The target was small ribosomal subunit protein bS6 from unclassified Caldilineaceae.

Target sequence: MGRVQTRGRSGGLMSADTRTYELVYVLPPELRDLELENAHQEVLQVIDRNDGKIVFENSWGIRKLAYPIDKKTEGHYTMLHIDLDPSKVVDVERLLNLSENVMRYLIIRDPVA

Starting nanobody, numbered sequentially along the chain: DVQLVESGGGSVQAGGSLRLSCAASGKPISDFLMGWFRQAPGKEREGVAAGSALLGVTYYADSVKGRFTVSLDNAENTVYLQMNSLKPEDTALYYCAAYDTSKRFYVDFGEMDYWGQGTQVTVSS

The predicted pose of the binder on its target:
């Protein structure tokens, strides 16, 4: 987990107004090699198109779900820390909901740690 | 109609352990991100730990990492907080909270949907 980056400017000034979010997303377990990389890049492009910045990325590999999604019991988990304007979160949600390869995601503002 | 009931609080000496339970009713815990919060006298309530029953992901405040563990039991519809190596500064009223993630996958810890009544943890030196 290790690395935390601040917004880069003092809060409350007229600089960019971003917040740090943790995004966990799950891709289908059958994706491999190029298809898996392309699916990862599609998620990163959703963030980039909304002027988000990825400050930390960790691949957790294949992990199990507590219950099946689309008959799949596991998937490729990725965790991102992103800096994003709060007004853009709804657009990121919308695009992730439309993404065919994203089985599930969770966006958390100001995670407990 | 969702209710959260904490139990397991009490008094313990520093270095000891306690296990808190939060029994949920009304909806399965797999619909929620379940969180533990605490509030010491004269301080603001703070997040301690959280977990998604569906994704099996957990989150911890830096002050408790390595000492506290969240676990989620879908069959009993209960979330637990195992608290080891307790310190006097862990003394607080501990709350269970839930954020409904069944249809929206964005969580703001400042806006939990449901709260329990709290259970007191007191750690003496």
């Amino acid at each position: 987990m290790g690395r935390v980056q601040t917004r880069g400017r003092s809060g409350g000034l007229m600089s960019a107004d971003t917040r740090t979010y943790e995004l966990v997303y799950v891709l289908p377990p059958e994706l491999r090699d190029l298809e898996l990389e392309n699916a990862h890049q599609e998620v990163l492009q959703v963030i980039d198109r909304n002027d988000g910045k990825i400050v930390f990325e960790n691949s957790w590999g294949i992990r199990k779900l507590a219950y099946p999604i689309d008959k799949k019991t596991e998937g490729h988990y990725t965790m991102l820390h992103i800096d994003l304007d709060p007004s853009k979160v709804v657009d990121v949600e919308r695009l992730l909901n439309l993404s065919e390869n994203v089985m599930r995601y969770l966006i958390i503002r100001d995670p407990v740690a | 109609d969702v209710q959260l009931v904490e139990s397991g609080g009490g008094s313990v000496q520093a270095g000891g352990s306690l296990r808190l339970s939060c029994a949920a009713s009304g909806k399965p815990i797999s619909d929620f991100l379940m969180g533990w919060f605490r509030q010491a006298p004269g301080k603001e309530r703070e997040g301690v730990a959280a977990g998604s029953a569906l994704l099996g992901v957990t989150y911890y405040a830096d002050s408790v990492k390595g000492r506290f563990t969240v676990s989620l039991d879908n069959a009993e519809n209960t979330v637990y907080l195992q608290m080891n190596s307790l310190k006097p500064e862990d003394t607080a009223l501990y709350y269970c909270a839930a954020y409904d993630t069944s249809k929206r996958f964005y969580v703001d810890f400042g806006e939990m949907d449901y709260w329990g009544q709290g259970t007191q943890v007191t750690v003496s030196s």

All structures and binding effects described here were computed, not measured.

The first design changed G to V at position 56 and D to F at position 108 of the starting nanobody, the initial reference. In CDR2, the G56 backbone hydrogen-bonded to target R63, while D108 in CDR3 formed a salt bridge with target R109. Taken together, the edits were predicted to loosen binding. V56 kept its bond and reached target A66, but F108 merely rested against the arginine, so losing the charge pair may have outweighed the added packing.

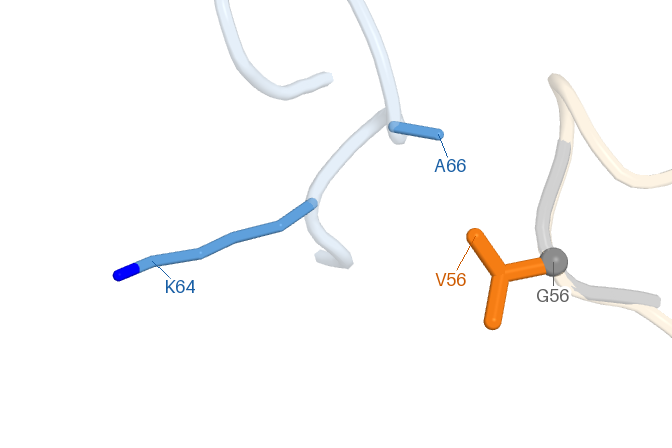
G to V at position 56 near target K64 and A66, with the old side chain gray, the new one orange and target residues blue. These views use one predicted model apiece and draw its polar contacts as dashes; some don't hold up in repeat predictions, and the text doesn't count them.

Next came S to T at position 30, in CDR1, and L to Y at position 54. Both original residues touched target Y67; L54 also met target L65 and R104 and made a backbone bond with A66. In the model, the binder became less sticky. T30 kept its contact, whereas Y54 traded target L65 and A66 for hydrogen bonds to R104 and Y105, apparently a poor exchange.

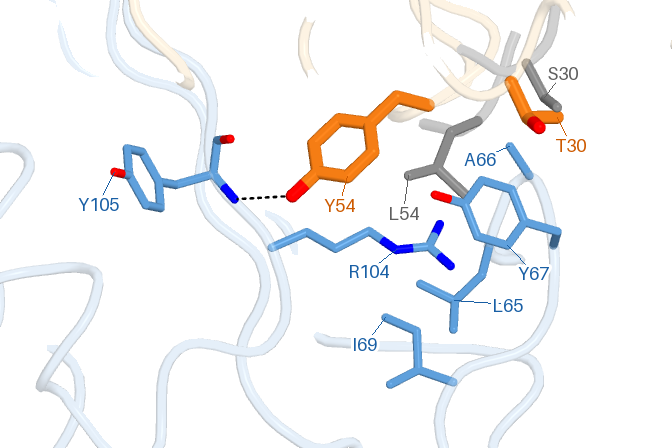
L to Y at position 54 and S to T at position 30, with target L65, A66, Y67 and R104.

In CDR3, R to E at position 104 was paired with Y to D at position 106. Binder R104 had formed a salt bridge with target E93, and Y106 lay among target Y21, V89, E93, I107 and R109. Computed affinity fell sharply. The binder shifted, E104 paired with target R94, D106 found no stable partner, and F105 lost its backbone bond to target I107. Carboxylates probably suited neither the acidic neighbor nor the partly hydrophobic patch.

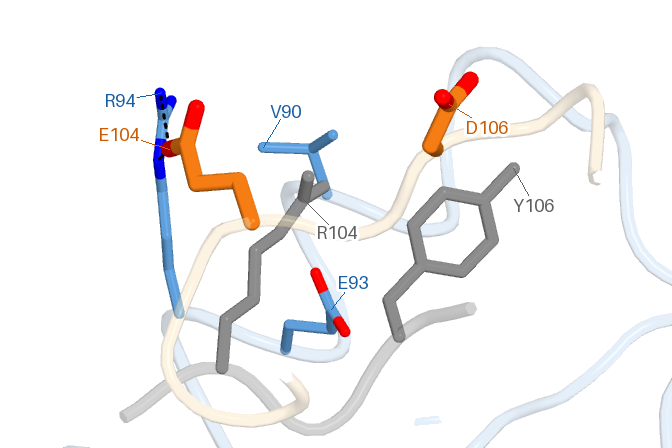
Y to D at position 106 and R to E at position 104 near target V90, E93 and R94, with the old binder overlaid on the new pose.

F to V at position 105 replaced a ring that lay against target R104 and Y105. Taken alone, this variant was expected to bind far less tightly than the reference. Valine preserved the backbone bond to target I107 but no longer touched target R104, suggesting that it was too short.

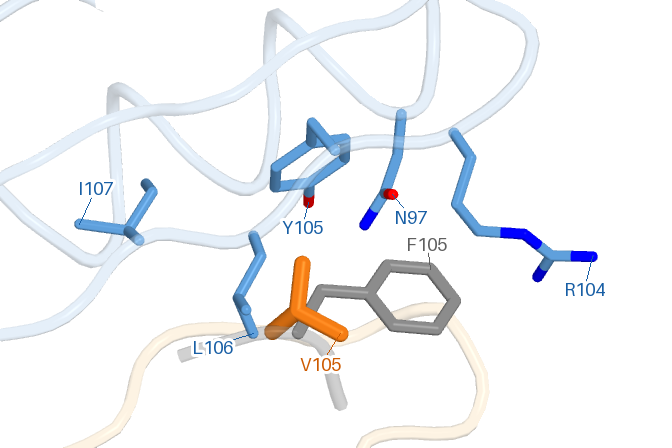
F to V at position 105, with target R104, Y105 and I107.

F to V at position 105 was then combined with R to K at position 104, the partner of target E93. The pair rendered the modelled binder less sticky than the reference. Valine again missed target R104, and lysine, despite its charge, held no salt bridge. The contacts did not explain why the penalty was milder than for valine alone.

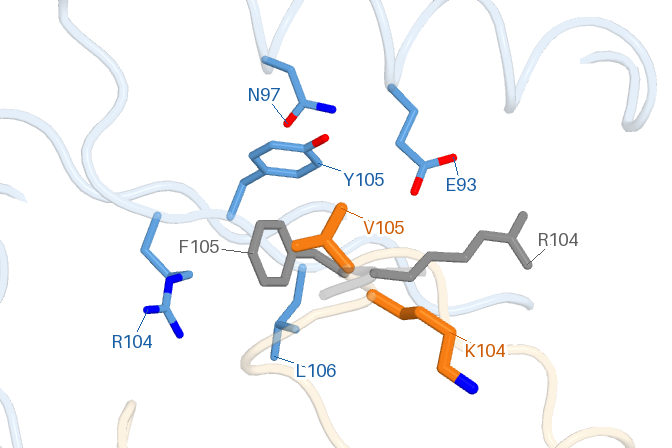
F to V at position 105 and R to K at position 104, with target E93, R104 and Y105.

Another design made S to T at position 52, which grazed target L106, and Y to W at position 106, in the patch around target Y21 and V89. The change was predicted to reduce affinity greatly. No reliable pose emerged, so crowding by the larger indole remained only a guess.

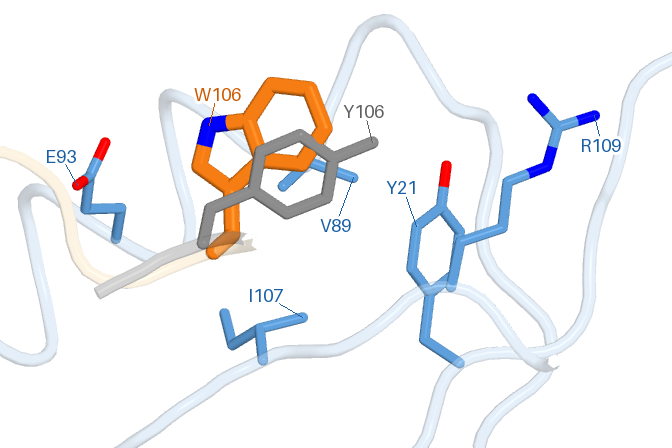
Y to W at position 106, with target Y21, V89, E93, I107 and R109.

V to Y at position 107 altered a residue that touched target I108 and paired its backbone with target I107 and R109. On its own, the edit was expected to weaken binding. Tyrosine kept those contacts, but binder F109 lost target I108, perhaps displaced by the extra bulk.

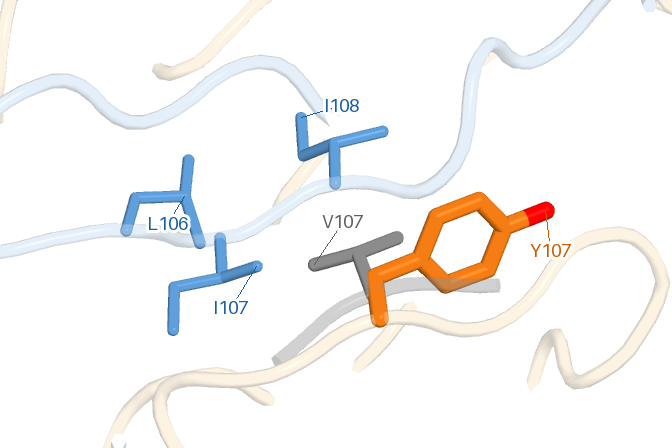
V to Y at position 107, with target L106, I107 and I108.

T to N at position 101 came with F to M at position 105. T101 had leaned on target L106, and F105 on target R104 and Y105. In the model, these edits left the binder less sticky. Methionine reproduced the ring's contacts, while N101 only brushed the leucine, possibly because an amide suited that nonpolar side chain poorly.

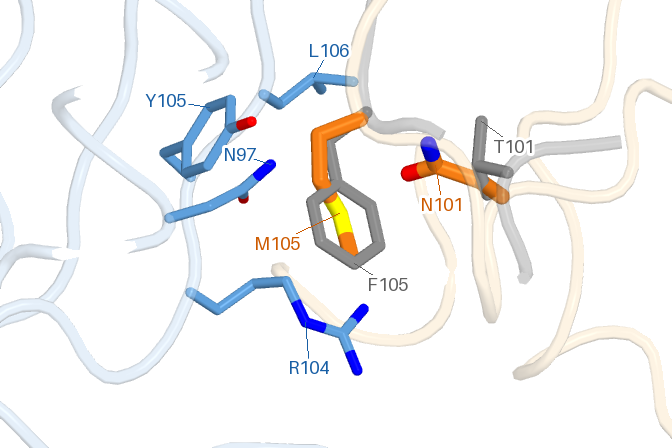
F to M at position 105 and T to N at position 101, with target R104, Y105 and L106.

L to W at position 54 and R to H at position 104 edited the residues facing target L65 to Y67 and target E93, respectively. The computed result was a large loss of affinity. W54 retained only target R104, and histidine made no lasting contact, so two separate anchors were probably weakened at once.

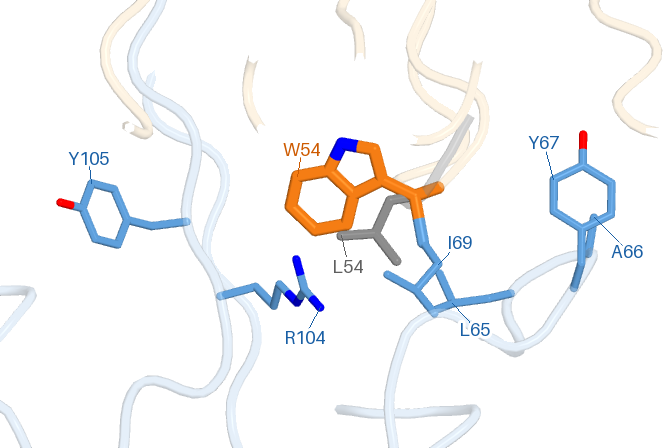
L to W at position 54, with target L65, A66, Y67 and R104.

S to V at position 52 was tried with G to N at position 110. The serine had scarcely reached target L106, and the glycine had no steady partner. This design was predicted to bind more tightly and became the reference. V52 and F105 now both packed against target L106, and framework N74 met target Y67, while N110 stayed unengaged. Better burial of the leucine was a plausible cause, although neither edit was tested separately.

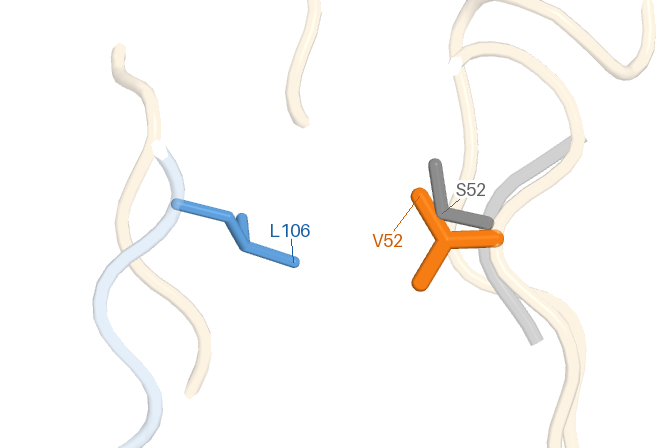
S to V at position 52, with target L106.

On that background came V to I at position 52, against target L106, and G to R at position 56, whose backbone bound target R63. The modelled binder was about as sticky as before, and neither edit was kept. I52 held the leucine and R56 added target L65 and A66, but N74 left target Y67; gains and losses may have cancelled.

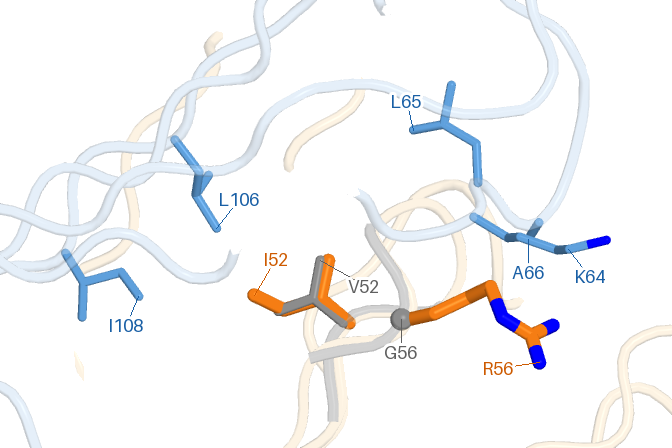
G to R at position 56 and V to I at position 52, with target L65, A66 and L106.

F to M at position 105 returned by itself, with the ring now touching target R104, Y105 and L106. It was an affinity-enhancing edit in the prediction and was carried forward. M105 kept target Y105, L106 and the backbone bond to I107. No new contact explained the gain, though a flexible chain may have fitted better. The earlier methionine design had differed in carrying N101 and lacking V52 and N110.

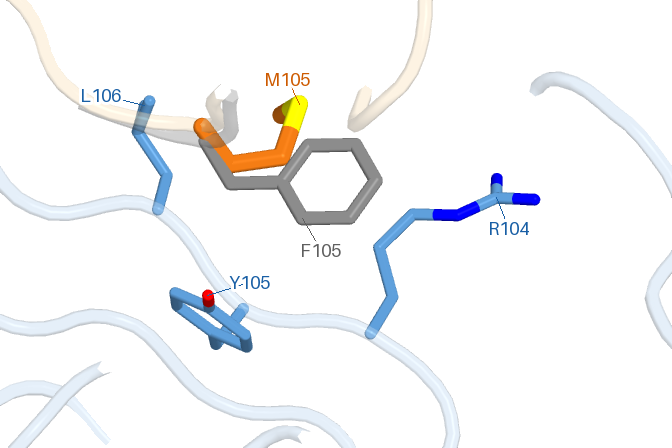
F to M at position 105, with target R104, Y105 and L106.

V to L at position 107 lengthened the residue whose backbone paired with target I107 and R109. Taken alone, it was expected to bind far less tightly than the reference. Leucine kept both bonds and even added contact with target I108, so the contacts did not account for the drop. Valine's preference for an extended backbone might have mattered.

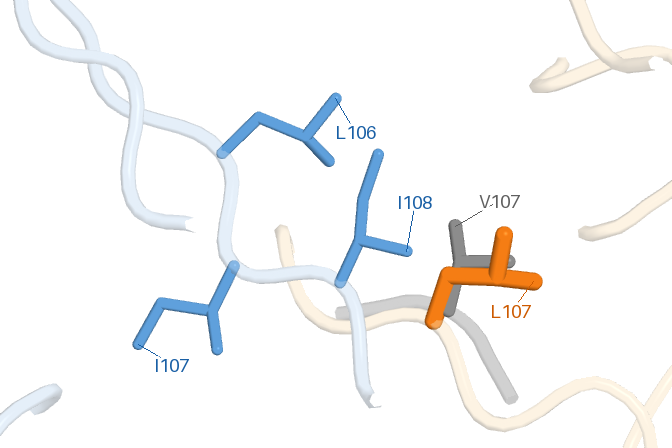
V to L at position 107, with target L106, I107 and I108.

L to Y at position 54 was next paired with Y to W at position 59. L54 lay against target Y67 and R104, while Y59 hydrogen-bonded to target E22 and touched I108. The edits made the binder less sticky in the model. W59 preserved its contacts, but Y54 lost target R104 and binder S30 lost target Y67, again hinting that a ring fitted poorly at 54.

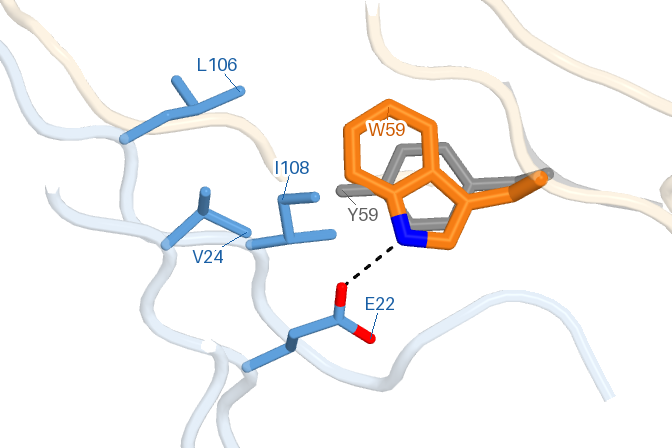
Y to W at position 59, with target E22, V24 and I108.

F to R at position 109 came with M to V at position 112. F109 had touched target I108, and M112 had no stable target contact. Predicted affinity rose, and both edits entered the reference. Binder R109 bonded to the backbones of target R109 and D110 and lay along target D110, P111 and V112, while binder N110 gained a hydrogen bond to target D110. This polar network probably helped, though binder V112, still unengaged, could have acted indirectly.

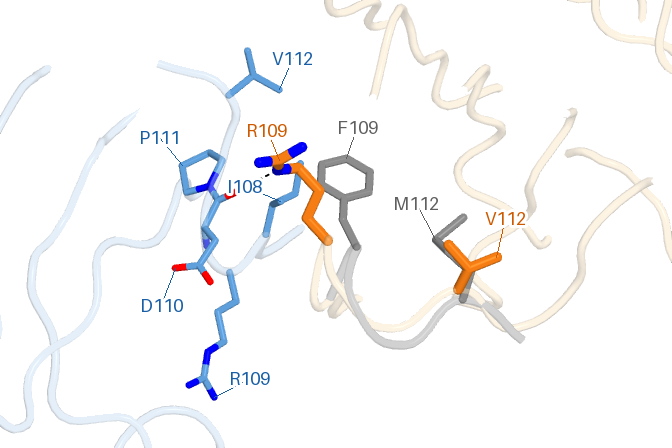
F to R at position 109 and M to V at position 112, with target I108 through V112.

R to T at position 104 and R to F at position 109 replaced the arginines engaging target E93 and the target's D110 loop. Together they were predicted to loosen binding. T104 offered only a hydrogen bond in place of the salt bridge, and F109 touched target I108 and V112 without the polar network. Either loss could have been responsible.

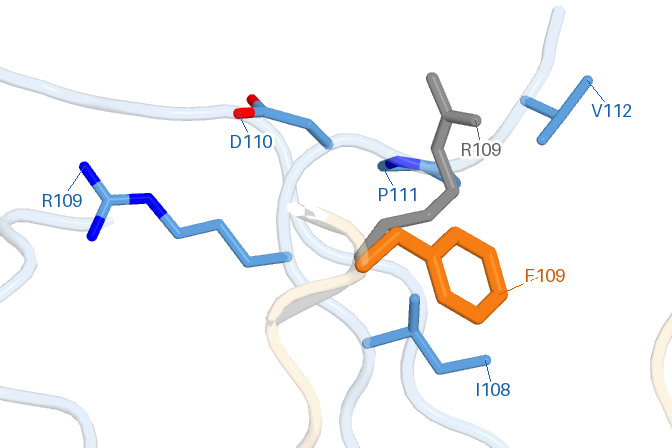
R to F at position 109, with target I108, D110 and V112.

L to N at position 54, beside target Y67 and R104, accompanied D to S at position 108, which paired with target R109 but sat near the like-charged target D110. The modelled binder became less sticky. N54 kept the leucine's contacts, but the salt bridge and the bond from binder N110 disappeared, suggesting that aspartate was worth its nearby repulsion.

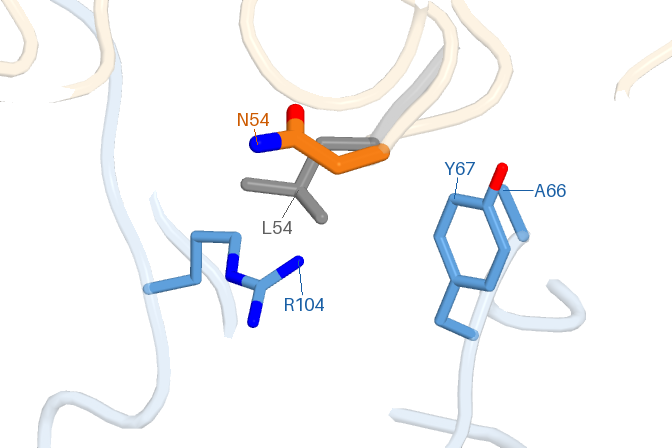
L to N at position 54, with target A66, Y67 and R104.

L to G at position 54 and R to F at position 109 changed the residues lying on target Y67 and the target's D110 loop. This was computed to be an affinity-reducing change. Glycine hardly reached the target, V52 and N74 lost their contacts, and F109 touched only target I108. Both CDR2 and CDR3 seemed to have lost support.

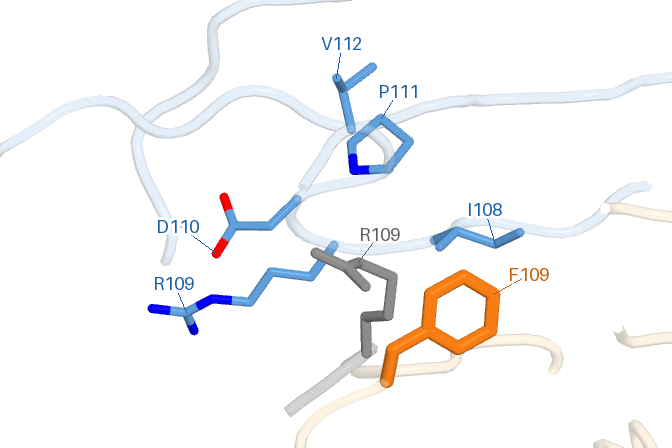
R to F at position 109, with target I108 through V112.

The best design overall carried V52, M105, R109, N110 and V112, and was predicted to bind far better than the starting nanobody.

Final sequence: DVQLVESGGGSVQAGGSLRLSCAASGKPISDFLMGWFRQAPGKEREGVAAGVALLGVTYYADSVKGRFTVSLDNAENTVYLQMNSLKPEDTALYYCAAYDTSKRMYVDRNEVDYWGQGTQVTVSS

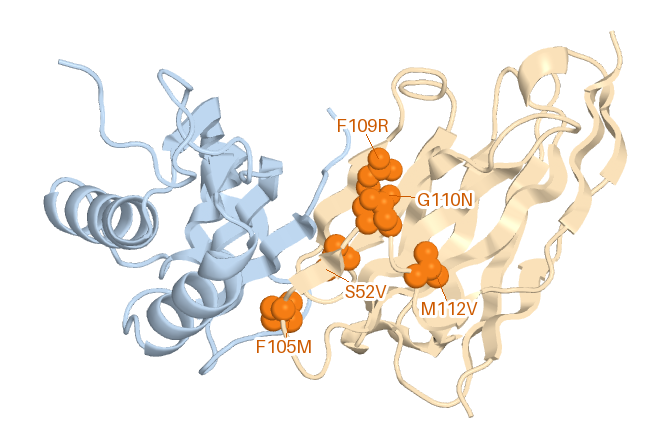
The final complex, with the target pale blue, the binder pale orange and side chains that differ from the start as orange spheres.

The predictions favored a CDR3 whose backbone paired with target I107 and R109 through binder positions 105, 107 and 109. Along it, they preferred arginine at 104 for target E93, methionine at 105 in the later background, tyrosine at 106, valine at 107 and aspartate at 108 for target R109. Arginine at 109 and asparagine at 110, each introduced alongside another edit, engaged target D110. In CDR2, they favored valine or isoleucine at 52 over target L106 and leucine at 54 against target Y67.

They disfavored valine at 105 and larger residues at 107. Designs that replaced binder L54, R104, Y106 or D108 also fared worse in the predictions, although those edits always came in pairs. Added bulk or an extra contact was no reliable guide to tighter predicted binding.